# Recognition of a Chitinophaga killer protein by a nanobody

The target, the plasmid maintenance system killer of Chitinophaga barathri: MIKSFRSKALRACWVDDNCYKLPQSILNKIRWILQIVDLAQAVPDDLCQLDLHPLKGNYKGYWSVKVNGNYRIVFTFINGNAYDVDYIDYH

The starting nanobody: QVQLQESGGGLVQAGGSLRLSCAASGQGLILIAMGWFRQAPGKEREFVALIKIKTGRAYYADSVQGRFTISRDNAETTVYLQMNSLKPEDTAVYYCAAWYEDVANRDILYRYWGQGTQVTVSS

Co-folded model of the target and the binder:
Amino acid sequence: MIKSFRSKALRACWVDDNCYKLPQSILNKIRWILQIVDLAQAVPDDLCQLDLHPLKGNYKGYWSVKVNGNYRIVFTFINGNAYDVDYIDYH
Amino acid sequence: QVQLQESGGGLVQAGGSLRLSCAASGQGLILIAMGWFRQAPGKEREFVALIKIKTGRAYYADSVQGRFTISRDNAETTVYLQMNSLKPEDTAVYYCAAWYEDVANRDILYRYWGQGTQVTVSS
């Protein structure tokens, strides 16, 4: 399950169902990604339908899921739980 | 601390209907979502439906879309799963789930499970 967020915008969208800080054109994809991440028990196996990649450098230990050409959702995944879920501009 | 009380399971003929309910309680926690999962014999537990408590926005697995409806009561502490046009493939133990945030540390989320209720759909 999703245990914690770093992104306030993603947290408001997930917890409060208030996604006003996120681009409207990609809201359905963001909601879909968050739901799959919340349901995942093992990574990468349960996220293989997403464009999932491990990150390096400042995000070492994070996984990355592509939202579109500009944005990614990133998180750590430990014992069935996603932590520090964040929304980053990948350019 | 958290209690999930499920009811409404049973035996029904194919094409019939059932309504499941789940009442949630928990001190020091804020309920953010409730939902249903199911597990058939020899299969993994699968998602069925989820409702966001604050807005009533609902999400469904593709296999139940258009047949099942999740709803909440006015007190926002009980959710219902209306299951219509039931098929033998819907036979499973149905588990209630609840997502909470901690009042004291609102950065951390929790999910709790009910004990499950059997739904059996005969042909």

The site combined the target's N-terminal segment (Met1 to Phe5), its loop residue Asp17, and helical residues including Arg11, Trp14, Val15, Asp16, Arg31, Gln35, Asp38 and Leu39. Numbering is sequential along each chain and follows no antibody scheme.

All structures were modelled, and every statement about binding is a prediction drawn from those models. Each step was compared with the parent sequence, the best design up to that point.

## R57D

The CDR2 mutation R57D ranked far lower and was discarded. The nanobody's Arg57 had formed a salt bridge with target Asp17 while lying against the like-charged Arg31. The variant could not be placed reliably, plausibly because its new carboxylate repelled Asp17.

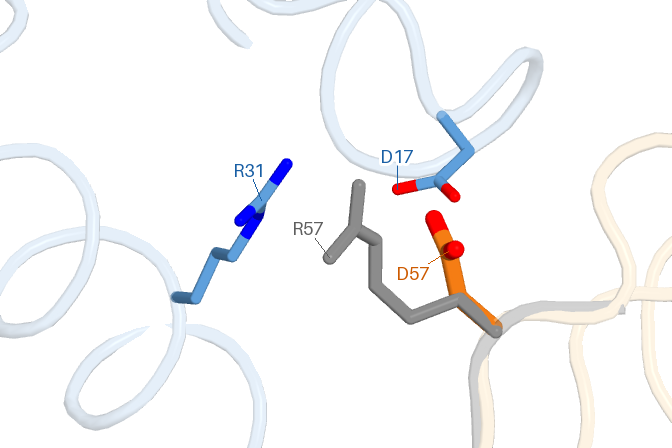
R57D overlaid on the parent's pose near Asp17 and Arg31, with the old side chain gray, the new one orange and target residues blue. Here and below, any dashes link polar atoms that lie close in one sampled model; only those that persist from model to model count as bonds in the text.

## I108P

I108P, in CDR3, ranked higher and entered the parent sequence. Isoleucine had only grazed target Lys3 and Ser4, whereas proline rested against Lys3, and the nanobody's Arg106 gained packing with target Arg11. Proline restricts the backbone and may have steadied the loop.

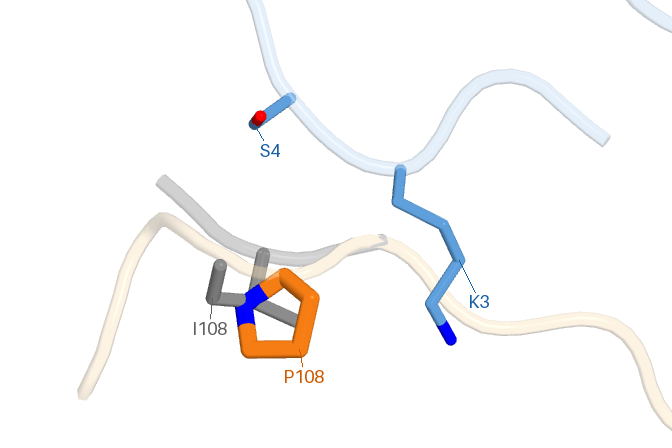
I108P beside target Lys3 and Ser4.

## K52S, T55D and E101Y

Together, K52S and T55D in CDR2 and E101Y in CDR3 ranked far worse and were dropped. Lys52 had hydrogen-bonded to the backbone of target Trp14, Thr55 to Asp17, and Glu101 had paired with Arg11. No dependable complex emerged. An acid beside Asp17 was again a suspect, but the three effects could not be separated.

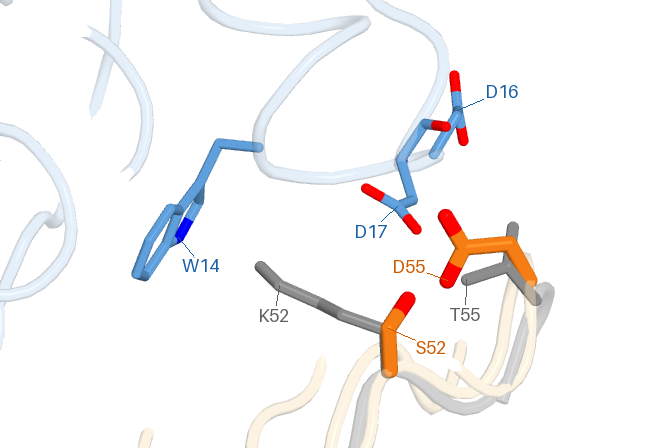
T55D and K52S overlaid on the parent's pose near target Trp14, Asp16 and Asp17.

## I32F

The CDR1 mutation I32F was predicted to stabilize the complex and was kept. Isoleucine had contacted only target Val15, while phenylalanine also reached Trp14, probably covering more of this hydrophobic patch. Elsewhere, the nanobody's Asp107 gained contact with target Ser4.

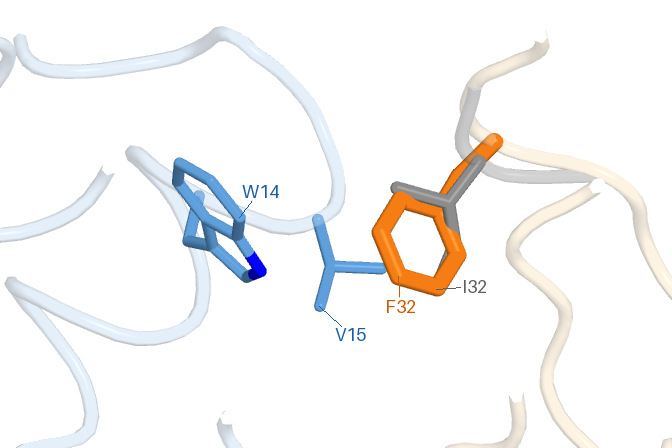
I32F beside target Trp14 and Val15.

## T55S

T55S left the ranking essentially unchanged and was not adopted. Serine preserved this CDR2 position's hydrogen bond to target Asp17 and added another through its backbone. That gain may have offset the loss of the nanobody's Phe32 contact with Trp14 and its Arg57 salt bridge.

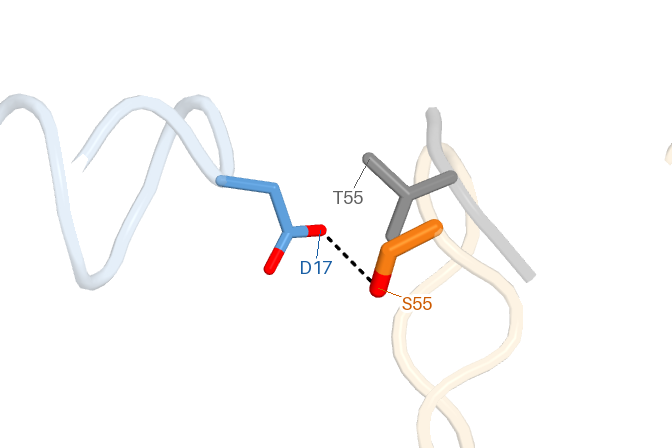
T55S beside target Asp17.

## F32L

With F32L, the design ranked far lower, so Phe32 stayed. Leucine still met target Val15 but missed Trp14, and the nanobody's Lys52 and Lys54 lost packing with Asp17 and Asp16, respectively. Hydrophobicity alone seemed insufficient at this CDR1 position.

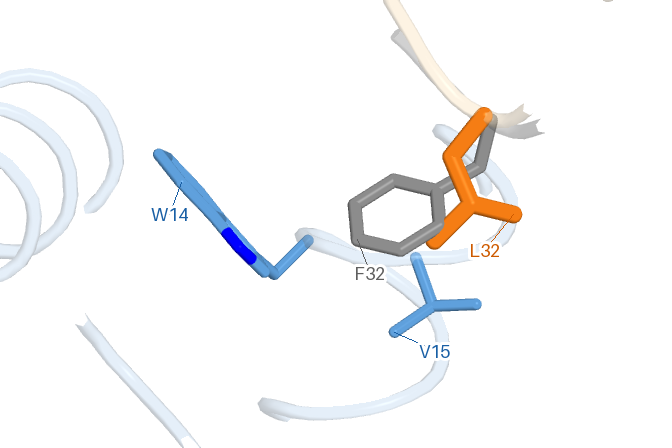
F32L beside target Trp14 and Val15.

## K52Y, A104S and P108Y

Combining K52Y in CDR2 with A104S and P108Y in CDR3 ranked far worse, and the set was rejected. Lys52 had engaged target Trp14 and Asp17, Pro108 had met Lys3, and Ala104 had no consistent partner. The variant's placement was too uncertain to interpret, and no single mutation could be blamed.

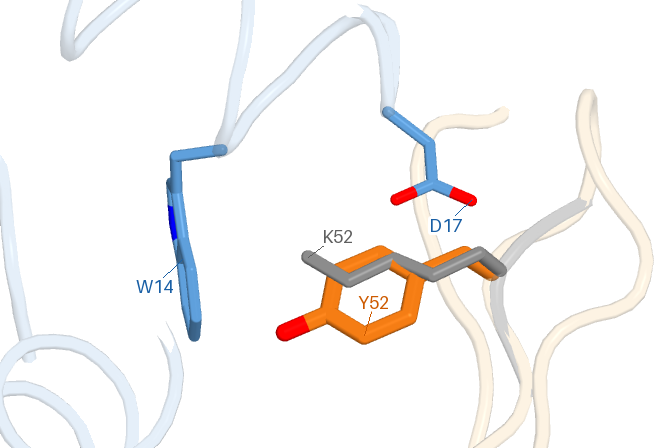
K52Y overlaid on the parent's pose near target Trp14 and Asp17.

## R57N

R57N ranked level with the parent sequence, which was retained. Asparagine replaced the salt bridge to target Asp17 with a hydrogen bond and left Arg31, which the nanobody's Tyr59 now engaged along with Asp17. Framework Phe47 lost target Leu39. Position 57 thus appeared to tolerate losing its positive charge, although a negative one had fared badly.

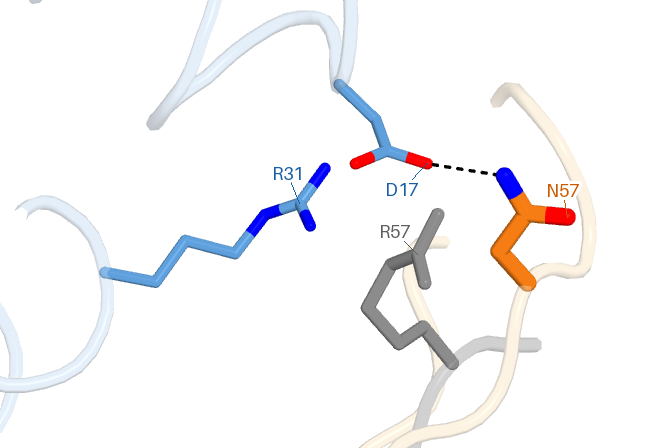
R57N near target Asp17 and Arg31.

## F32V

F32V was predicted to destabilize the complex greatly and was discarded. Like isoleucine and leucine, valine contacted target Val15 without reaching Trp14, and the nanobody's Leu109 also lost target Phe5. All three aliphatic residues had now fallen short, suggesting that this position benefited from a broad ring.

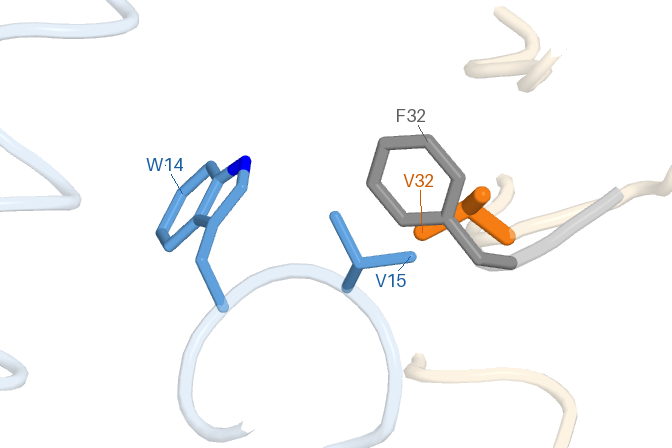
F32V beside target Trp14 and Val15.

## P108Q

The ranking hardly moved with P108Q, and proline stayed. Glutamine merely brushed target Lys3, Ser4 and Tyr83. The nanobody's Asp107 lost Ser4, but two like-charge approaches, its Glu101 to Asp16 and its Arg106 to Arg11, also disappeared. Proline's rigidity was apparently not essential.

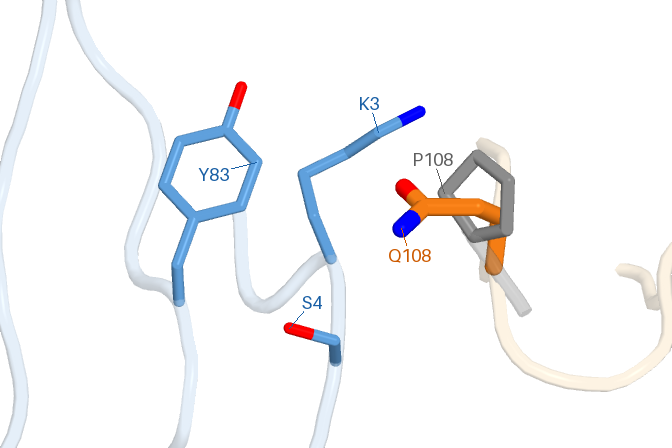
P108Q near target Lys3, Ser4 and Tyr83.

## Y110M

Y110M, in CDR3, ranked neither better nor worse and was set aside. Both side chains made only glancing contact with target Met1 and Lys3, consistent with a peripheral position.

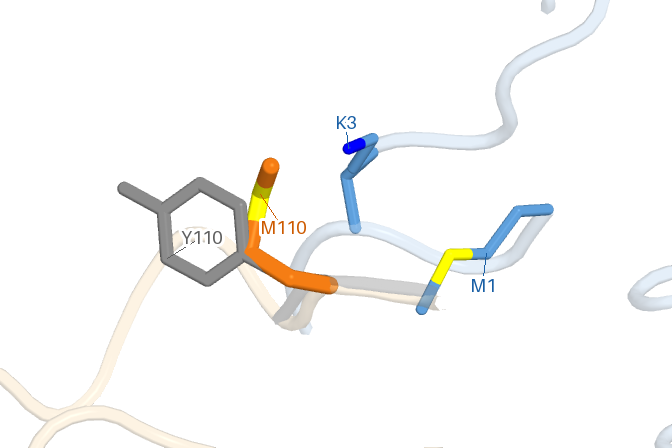
Y110M near target Met1 and Lys3.

## W99K

A large predicted destabilization followed W99K, so CDR3 kept its tryptophan. Trp99 had hydrogen-bonded to target Asp38; lysine formed a salt bridge there and touched Met1. However, the nanobody's Lys54 lost Asp16 and its Leu109 lost Phe5. The new ion pair probably could not replace the bulk and shape of the indole.

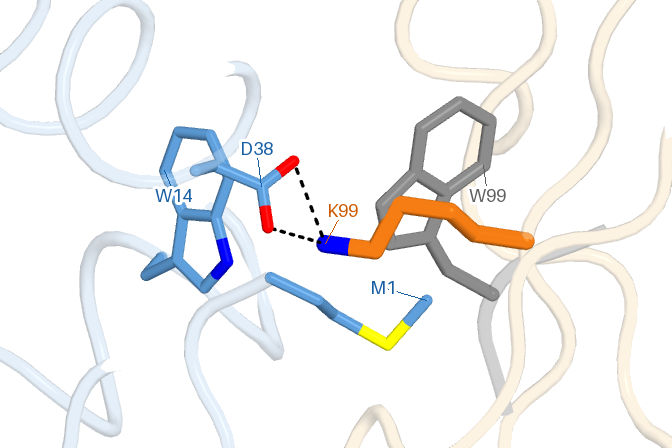
W99K among target Met1, Trp14 and Asp38.

## K52R, R57N and R106P

K52R and R57N in CDR2, with R106P in CDR3, ranked lower and were not kept. Arg52 maintained the hydrogen bond to target Trp14 and added packing there, while Asn57 hydrogen-bonded to Asp17. Pro106 preserved a backbone bond to target Arg11 but lost both the packing and the like-charge approach. Since R57N alone had been neutral, suspicion fell on the other two mutations or the combination.

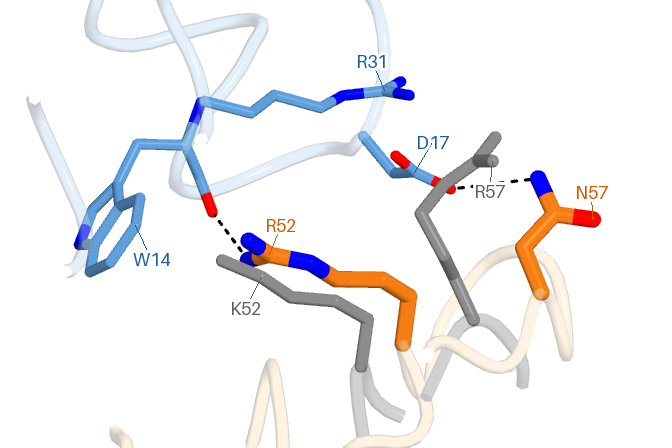
K52R and R57N near target Trp14, Asp17 and Arg31.

## L109M

L109M, in CDR3, ranked worse and was rejected. Methionine preserved the backbone hydrogen bonds to target Lys3 and the packing with Lys3 and Phe5, but traded Val15 for Ile2. Branched leucine may have fitted better between Phe5 and Val15.

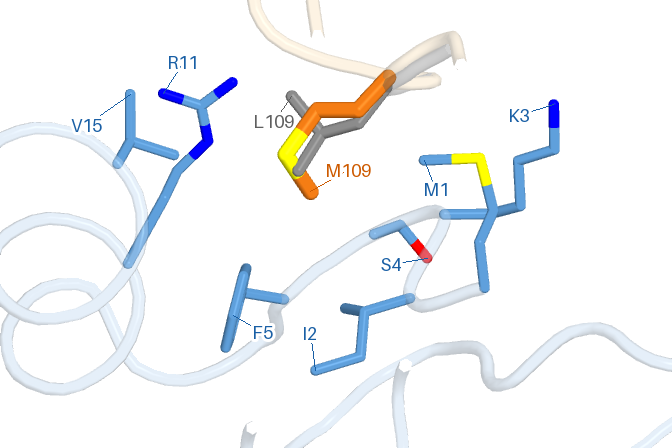
L109M among target residues including Ile2, Lys3, Phe5 and Val15.

## Y59H

The CDR2 mutation Y59H made no appreciable difference to the ranking, and tyrosine remained. Either ring lay against target Gln35, so the smaller one seemed adequate in this setting.

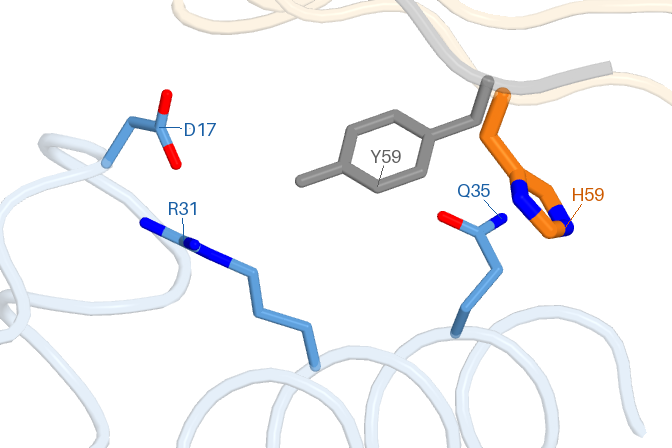
Y59H near target Asp17, Arg31 and Gln35.

## K52Y, T55S and R57N

Made together in CDR2, K52Y, T55S and R57N ranked higher and became the parent sequence. Tyr52 kept lysine's hydrogen bond to the target Trp14 backbone and its contact with Asp17, adding packing against Trp14. Ser55, Asn57 and the nanobody's Tyr59 all hydrogen-bonded to Asp17, although its Lys54 lost the salt bridge to Asp16.

T55S and R57N had each been neutral alone, which pointed to Tyr52 or to cooperation among the three. K52Y was never tested singly, and had fared poorly with different partners.

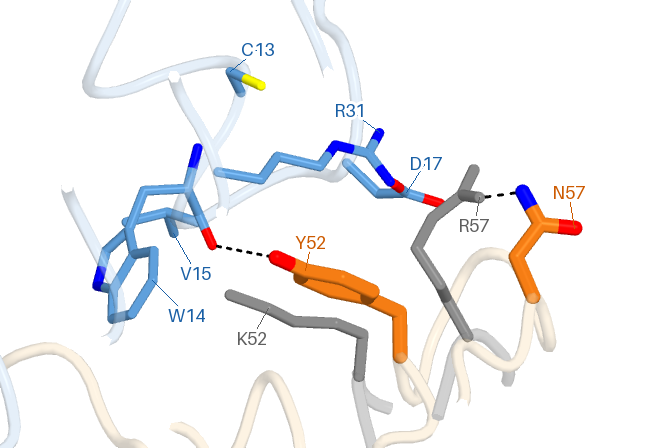
K52Y and R57N near target Trp14, Val15, Asp17 and Arg31.

## The resulting design

The best design overall carried I32F, K52Y, T55S, R57N and I108P. It ranked far higher than the starting nanobody, and its interface was modelled with confidence.

Its sequence: QVQLQESGGGLVQAGGSLRLSCAASGQGLILFAMGWFRQAPGKEREFVALIYIKSGNAYYADSVQGRFTISRDNAETTVYLQMNSLKPEDTAVYYCAAWYEDVANRDPLYRYWGQGTQVTVSS

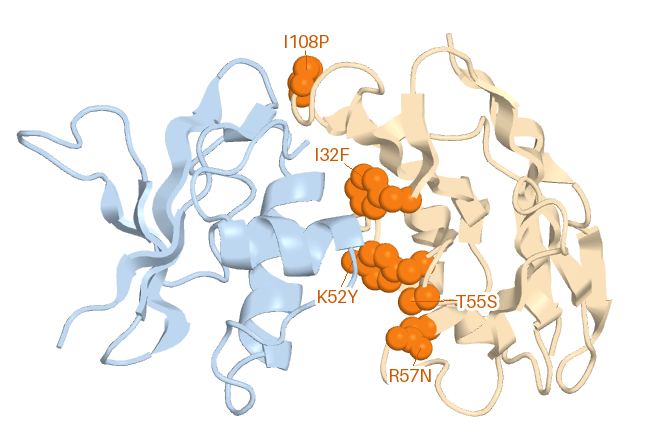
The final complex, with the target pale blue, the nanobody pale orange and the mutated side chains as orange spheres.

## What the target asks of a binder

The predictions favored aromatic side chains around target Trp14, which the nanobody's Phe32, Tyr52 and Trp99 all contacted in the final model. Phe32 also covered Val15, and Trp99 donated a hydrogen bond to Asp38. Target Asp17 was well served by neutral donors at nanobody positions 55, 57 and 59.

Along the target's N-terminus, the models favored Leu109, which joined backbone hydrogen bonding to Lys3 with hydrophobic contact at Phe5 and Val15. Proline or glutamine suited position 108, and position 110 accepted tyrosine or methionine. Salt bridges from the nanobody's Glu101 and Asp107 to target Arg11, and from its Arg111 to Asp38, also featured, as did framework contacts with Gln35 and Leu39, though none was tested in isolation.

The predictions argued against an acid facing Asp17, aliphatic residues at position 32, lysine at 99 and methionine at 109.